# Side-chain substitutions in a nanobody against an ester cyclase

The target was an ester cyclase from Actinomycetes.

Target sequence: MTASDSRPLVVADSPEARRGAEVVVDFFDRVLSARRDPAAAGEFIAEDFVDHDPAGDDAGPTGVIAKLGGLWTALPDGAYRLESVVAAADLVVTRSVLEARGVTVAFADFYRVREGRIAEHWHVVDAGELARQLAARAGDA

Starting nanobody, numbered sequentially along the chain: QVQLQESGGGLVQAGGSLRLSCAASGSKINIFFFTWYRQAPGKQREWVATMFMGFIEDYASSVEGRFTLSRDNAKNTVYLQMNSLKPEDTAVYYCNLDYSEGDYWGQGTQVTVSS

Folding the sequences together gives this model.
């Protein structure tokens, strides 16, 4: 079995929620996991996309493509593993783990999905565990 | 090839401030996994602060509230603002960039905090 055969737990409370969850799962598969195709991000991101956790210099689908392209250039061994997805109405919440450069970082991400595209994003990161790994890494240096 | 150059170290009295800079050169890069470490004589290298993915910032408990990361994308430079400095902050400070082809380190800049 490959990593792609480890499907996330998906819980959705309606057909609308399930369609939203499927958009986000496909986004992870195409763009964030082993396939890591930043150009595909344009198929998933709304033109009026708002990221409530600001990151890049550009907005909309083009900005997301550029940000993710930069991410994978910086972290060539990096990939997200999607663990679980919970969806209700137009809100999709994921729990995932980024593995890159000898660290693991857990994320909870919140997506608003409208008309088959991601329109808004928030995230929560496990900063305490990242700090522990970095402290241990400093000692190994 | 990426090269890192620290600057901004020096001698300062306890309670004072310094701003360290780490400038990256050699190619245009996005700074996604950037860390400051420090090492005092006879001690192990200690993690100080990290900027991850350009927006996740975390700090060692010994410096939290006193030290602040920032960056200037146009200059490809990351800063460590160090306020309320204490003698125990005395160390050589190193910047580290984990990027693409490898793990890059600067040569270090000395910070000395006198009583």
């Amino acid at each position: 079995m490959t990593a792609s055969d480890s499907r996330p737990l998906v819980v959705a409370d309606s057909p609308e929620a399930r369609r939203g969850a499927e958009v986000v799962v496909d986004f992870f598969d195409r763009v964030l996991s082993a396939r890591r195709d930043p150009a595909a991000a344009g198929e998933f991101i709304a033109e009026d996309f708002v990221d409530h956790d600001p990151a890049g210099d550009d907005a909309g689908p083009t900005g997301v493509i550029a940000k993710l392209g930069g991410l994978w250039t910086a972290l060539p061994d990096g990939a997200y593993r999607l663990e679980s997805v919970v969806a209700a109405a137009d809100l999709v919440v994921t729990r995932s783990v980024l593995e890159a450069r000898g660290v693991t970082v857990a994320f909870a991400d919140f997506y608003r999905v409208r008309e088959g595209r991601i329109a808004e994003h928030w995230h929560v990161v496990d900063a305490g565990e990242l700090a522990r790994q970095l402290a241990a890494r400093a000692g190994d240096a | 090839q990426v090269q890192l150059q620290e600057s901004g170290g020096g001698l300062v009295q306890a309670g004072g401030s310094l701003r360290l800079s780490c400038a990256a050169s050699g190619s245009k890069i996005n700074i996604f996994f950037f860390t400051w470490y420090r090492q005092a004589p006879g001690k192990q290298r200690e993690w100080v602060a990290t900027m991850f993915m350009g927006f996740i910032e975390d700090y060692a408990s010994s410096v939290e509230g006193r030290f602040t990361l920032s960056r200037d994308n146009a200059k490809n430079t990351v800063y460590l603002q160090m306020n309320s400095l204490k003698p125990e902050d005395t160390a050589v400070y190193y910047c580290n960039l984990d990027y693409s082809e490898g793990d890059y380190w600067g040569q270090g800049t000395q910070v000395t905090v006198s009583s």

All structures and outcomes here were computed by prediction, and none was measured.

## Trial 1: Phe55 to Leu

The starting nanobody served as the first template, the design to beat. Its Phe55, in CDR2, rested against the target's Ala55 and His123. Leu was predicted to reduce affinity. No reliable pose emerged, so any advantage of the flat ring over a branched side chain remained conjecture.

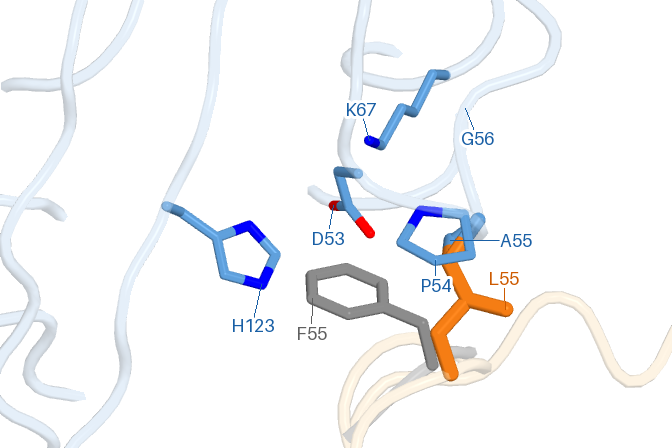
Phe55 to Leu near the target's Ala55 and His123, with the old side chain gray, the new one orange and target residues blue. The close-ups each come from a single predicted structure, whose polar contacts are dashed; the text follows the consensus of the predictions, so the two can differ.

## Trial 2: Asp98 to Glu

In CDR3, Asp98 formed salt bridges with the target's Arg101 and Arg137. With Glu, the nanobody was predicted to bind much more tightly, and this became the template.

Glu98 lay against Arg101 and kept the salt bridge to Arg137. Elsewhere, the binder's Met53 reached target Leu98 and its Asp58 hydrogen-bonded to the backbone of target Ala131, while some other contacts disappeared. The longer side chain may have let the nanobody settle better without giving up the charge pairing.

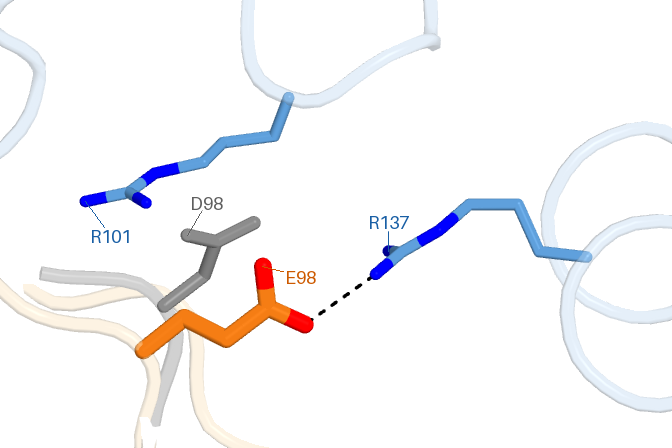
Asp98 to Glu beside the target's Arg101 and Arg137.

## Trial 3: Tyr99 to Phe

The neighboring CDR3 residue, Tyr99, touched the target's Ala74. The computed affinity with Phe trailed the template's by a wide margin, and the complex could not be modelled confidently. Only a hydroxyl had been removed, and the contacts did not explain its importance.

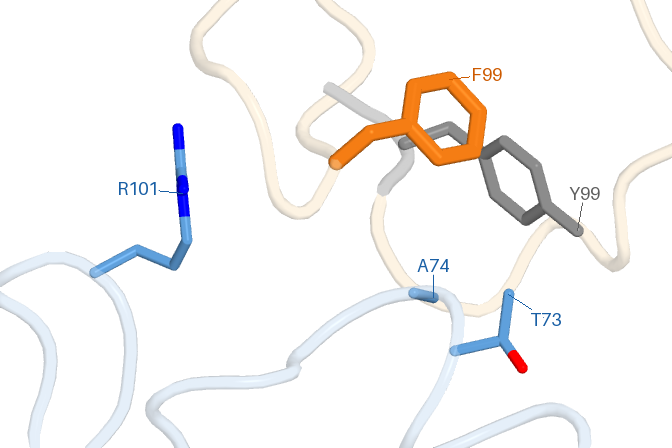
Tyr99 to Phe near the target's Thr73, Ala74 and Arg101.

## Trial 4: Ile31 to Leu and Tyr99 to Phe

Ile31, in CDR1, had no consistent contact with the target, while Tyr99 leaned on target Ala74. Introducing both substitutions sharply lowered predicted binding, again leaving no dependable pose. Phe99 alone had already done this, so Leu31 offered no evident rescue.

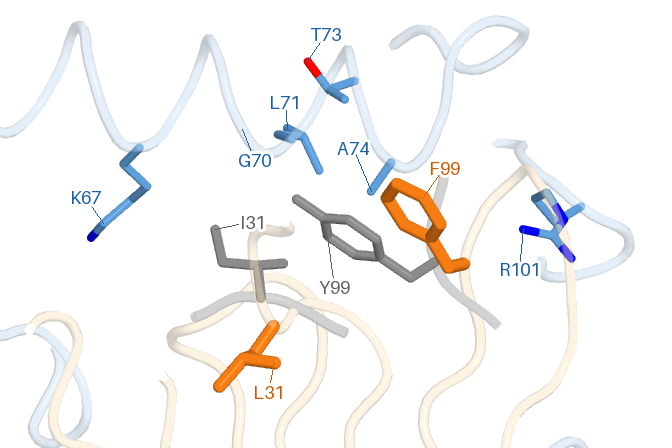
Ile31 to Leu and Tyr99 to Phe, with the target's Gly70, Leu71, Ala74 and Arg101.

## Trial 5: Glu98 to Val and Glu101 to Ile

The binder's Glu98 met the target's Arg101 and Arg137, whereas its Glu101 only grazed target Pro76. With both acids made hydrophobic, expected affinity fell steeply, and the pose was uncertain. Losing the salt bridge from position 98 was a plausible cause, though neither substitution was tested alone.

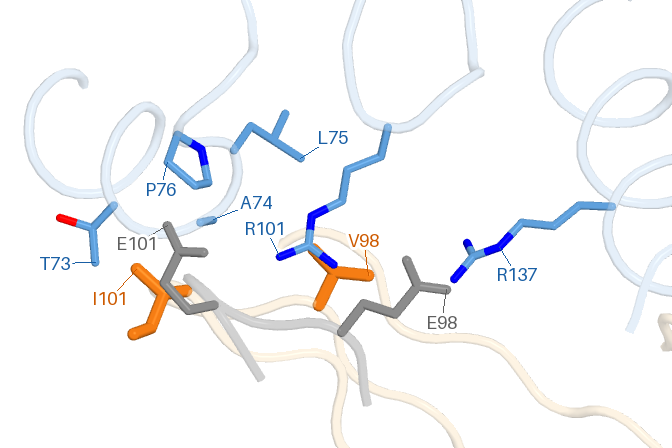
Glu98 to Val and Glu101 to Ile near the target's Pro76, Arg101 and Arg137.

## Trial 6: Tyr99 to Asp

This trial replaced the ring resting on target Ala74 with a short acid. The prediction classed the substitution as affinity-reducing.

Asp99 made a backbone hydrogen bond to target Arg101, but no longer packed on Ala74, and the binder's Ser100 lost its hydrogen bonds to both. Since Phe had also fared poorly, this stretch of CDR3 may need Tyr's ring and hydroxyl together.

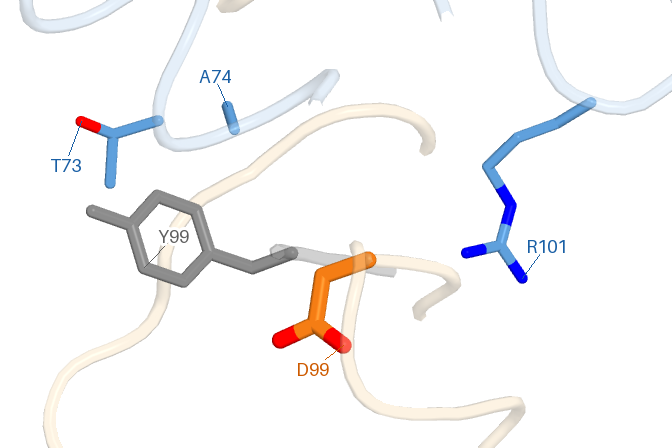
Tyr99 to Asp beside the target's Ala74 and Arg101.

## Trial 7: Met53 to Leu

Met53, in CDR2, sat against the target's hydrophobic Leu71, Leu98 and Phe107. The Leu variant was predicted to bind more tightly and replaced the template.

Leu53 kept Leu98 and Phe107 but let go of Leu71, and the binder's Phe52 lost touch with target Leu75. Added contact therefore did not explain the gain. Perhaps the less flexible Leu simply fitted this patch better.

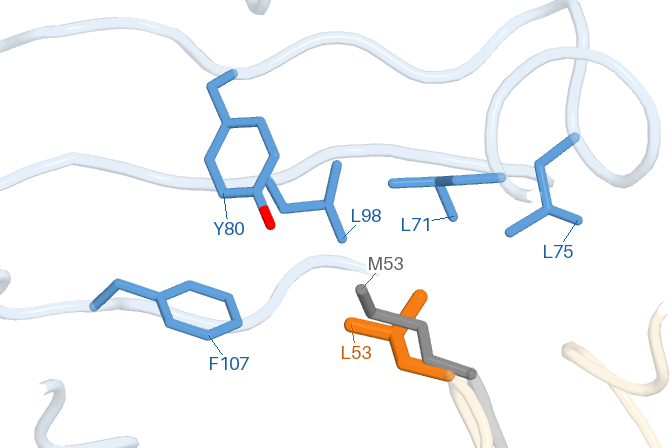
Met53 to Leu among the target's Leu71, Leu98 and Phe107.

## Trial 8: Asp58 to Val and Ser100 to Gly

Asp58, in CDR2, touched the target's Leu130 and Ala131, hydrogen-bonding to the latter's backbone. Ser100, in CDR3, made backbone hydrogen bonds with target Ala74 and Arg101. The pair gave a modelled affinity above the template's, and both substitutions were carried forward.

Val58 gave up the hydrogen bond but covered Ala127, Leu130 and Ala131, a nonpolar helix face that plausibly suited it. Gly100 preserved the backbone bonds, and the binder's Gly102 added one to Arg101. Binder Phe33 and Ile56 also reached target Leu75 and Phe107, respectively. The credit could not be divided between the substitutions.

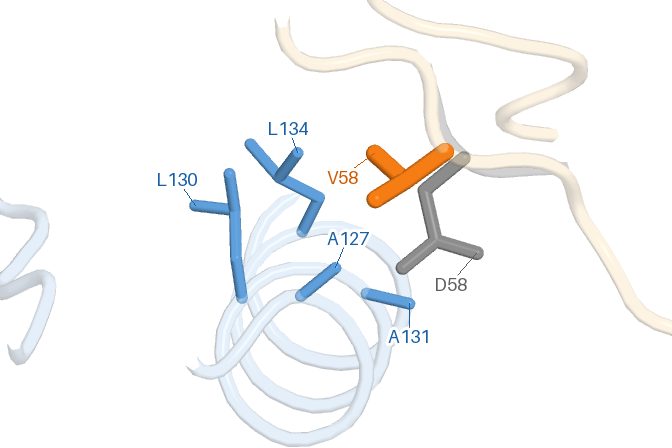
Asp58 to Val against the target's Ala127, Leu130 and Ala131.

## Trial 9: Phe32 to Thr and Glu101 to Tyr

In CDR1, Phe32 spread across the target's Gly70, Leu71, Ala74 and Leu75, while the binder's Glu101 just brushed target Arg101. Introducing Thr and Tyr left predicted binding about the same, and the template was retained.

Thr32 held only Ala74 and Leu75, while Tyr101 settled on target Pro76. Either both positions were tolerant, or a gain at one offset a loss at the other.

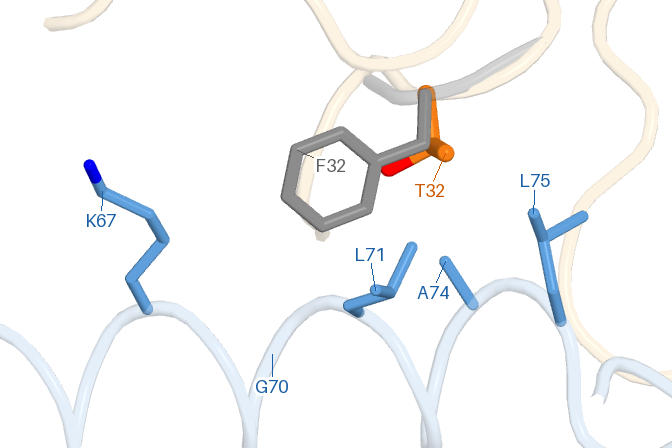
Phe32 to Thr beside the target's Gly70, Leu71, Ala74 and Leu75.

## Trial 10: Phe55 to Tyr

In the current template, Phe55 contacted the target's Phe107 and His123. With a hydroxyl added, computed affinity held steady, so Phe stayed.

Tyr55 remained on His123 but lost Phe107. Taken with the earlier Leu result, this suggested that the position favored an aromatic ring.

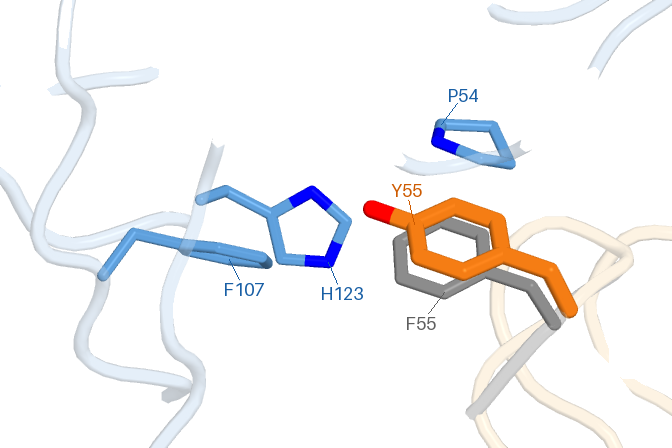
Phe55 to Tyr near the target's Phe107 and His123.

## Trial 11: Asn30 to Gly and Val58 to Arg

Asn30, in CDR1, touched target Gly70, and Val58 covered target Ala127, Leu130 and Ala131. Together the substitutions were predicted to be affinity-neutral, and neither was adopted.

Gly30 only skimmed target Ala74. Arg58 kept Val's partners and hydrogen-bonded to the Ala127 backbone, although the binder's Ile56 lost target Phe107. Arg's long aliphatic stem probably stood in for Val, so charge itself seemed acceptable here.

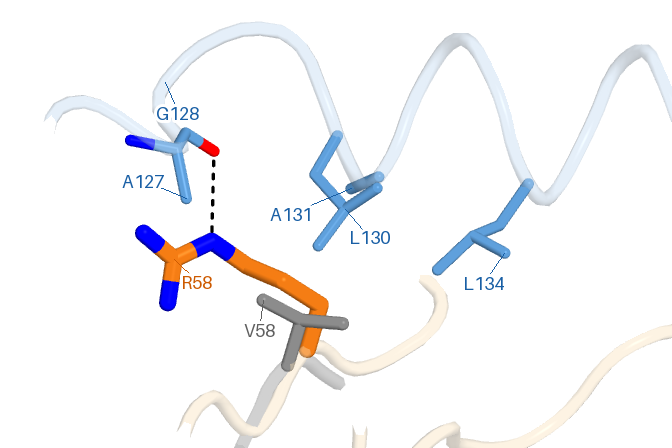
Val58 to Arg along the target's Ala127, Leu130 and Ala131.

## Trial 12: Ile56 to Ser

Ile56, in CDR2, packed against Phe107 and Val125 on the target's strands. The Ser variant was expected to bind more loosely than the template.

Ser56 hardly reached Val125 and lost Phe107. A new hydrogen bond between binder Tyr37 and target Arg137 evidently did not compensate. A small polar side chain probably left this hydrophobic surface poorly covered.

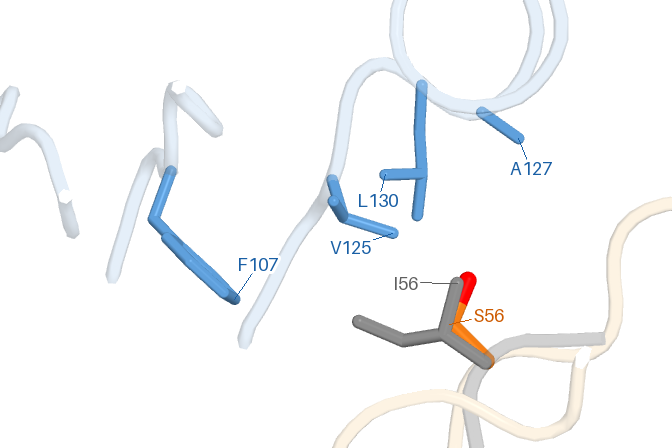
Ile56 to Ser near the target's Phe107 and Val125.

## Trial 13: Phe52 to Gln

The CDR2 ring of Phe52 nestled among the target's Leu98, Val103, Val105 and Leu130. Predicted affinity with Gln fell far short of the template's.

Gln52 retained only Leu130, and CDR1 residues Asn30, Phe32 and Phe33 also shed contacts. The ring likely anchored the nanobody in a hydrophobic pocket that a flexible amide could not fill.

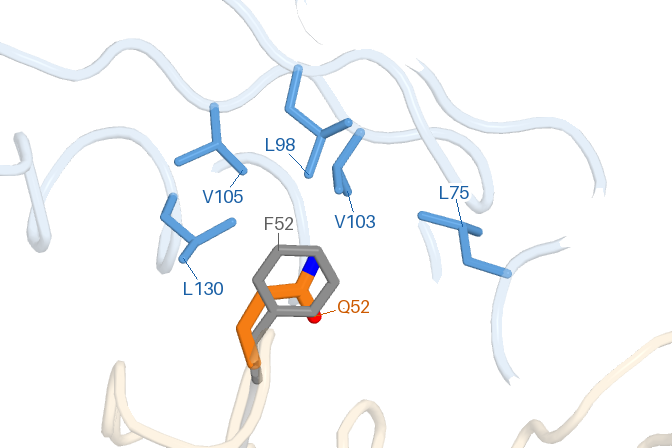
Phe52 to Gln among the target's Leu98, Val103, Val105 and Leu130.

## Trial 14: Asn30 to Lys

Asn30, which rested on target Gly70, was now changed alone. Introducing Lys left modelled binding essentially intact, and the template stood.

Lys30 made only glancing contact with target Gly70 and Ala74. As the Gly variant had hinted, this position probably contributed little.

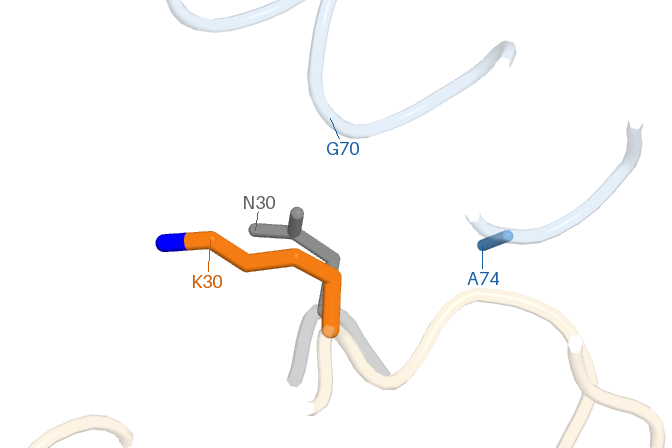
Asn30 to Lys near the target's Gly70 and Ala74.

## Trial 15: Ile56 to Leu

Here the Ile lying on target Phe107 and Val125 was exchanged for its isomer. Expected affinity was about level, so Ile remained.

Leu56 kept Val125 and traded Phe107 for target Ala127 and Leu130. Set beside Ser, this suggested that hydrophobic bulk mattered more than exact branching.

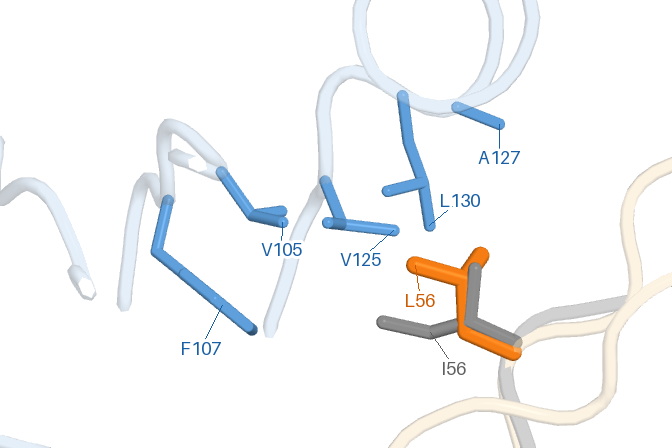
Ile56 to Leu among the target's Phe107, Val125, Ala127 and Leu130.

## Trial 16: Phe32 to Gly and Thr50 to Pro

Phe32 covered the target's Gly70, Leu71, Ala74 and Leu75, and Thr50, in CDR2, touched target Leu134. The combination was predicted to reduce affinity severely.

Gly32 kept only a faint contact with Ala74, while Pro50 still met Leu134. Removing the side chain at 32 may have cost packing that Thr had partly preserved, or Pro may have distorted the strand leading into CDR2. The trial could not separate these effects.

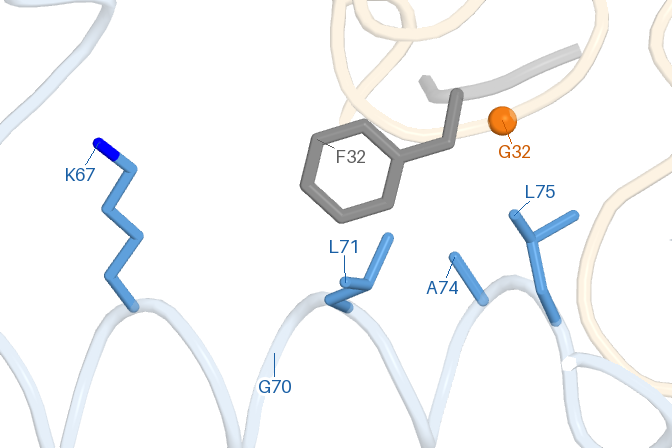
Phe32 to Gly beside the target's Gly70, Leu71, Ala74 and Leu75.

## The final design

The best design was the template from trial 8, carrying Met53 to Leu, Asp58 to Val, Asp98 to Glu and Ser100 to Gly. It was predicted to bind far better than the starting nanobody, with a confidently modelled interface.

Final sequence: QVQLQESGGGLVQAGGSLRLSCAASGSKINIFFFTWYRQAPGKQREWVATMFLGFIEVYASSVEGRFTLSRDNAKNTVYLQMNSLKPEDTAVYYCNLEYGEGDYWGQGTQVTVSS

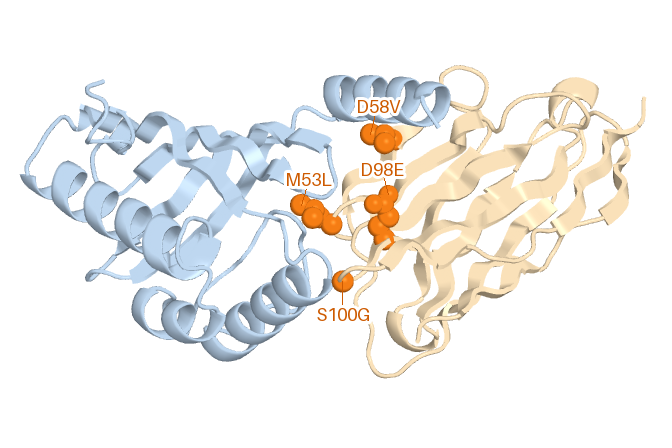
The final complex, with the target pale blue, the nanobody pale orange and side chains that differ from the start as orange spheres.

## What this target wants from a binder

The predictions favored a hydrophobic CDR2: Phe52 in the pocket around target Val103 and Val105, Leu53 against target Leu98 and Phe107, an aromatic at 55 beside target His123, and Ile or Leu at 56 over target Val125. At 58, Val and Arg both covered the target's helix, though each was tested only in a pair. The binder's Phe33 and Trp47 also packed around target Leu134 but were never varied.

In CDR3, they favored Glu98, which in the final model bridged target Arg101 and Arg137, followed by Tyr99 against target Ala74. Backbone hydrogen bonds from Gly100 and Gly102 completed this polar region. Binder position 30 appeared forgiving.

The predictions argued against Gln at 52, Leu at 55, Ser at 56, and Phe or Asp at 99. They also disfavored making both 98 and 101 hydrophobic, and combining Gly32 with Pro50.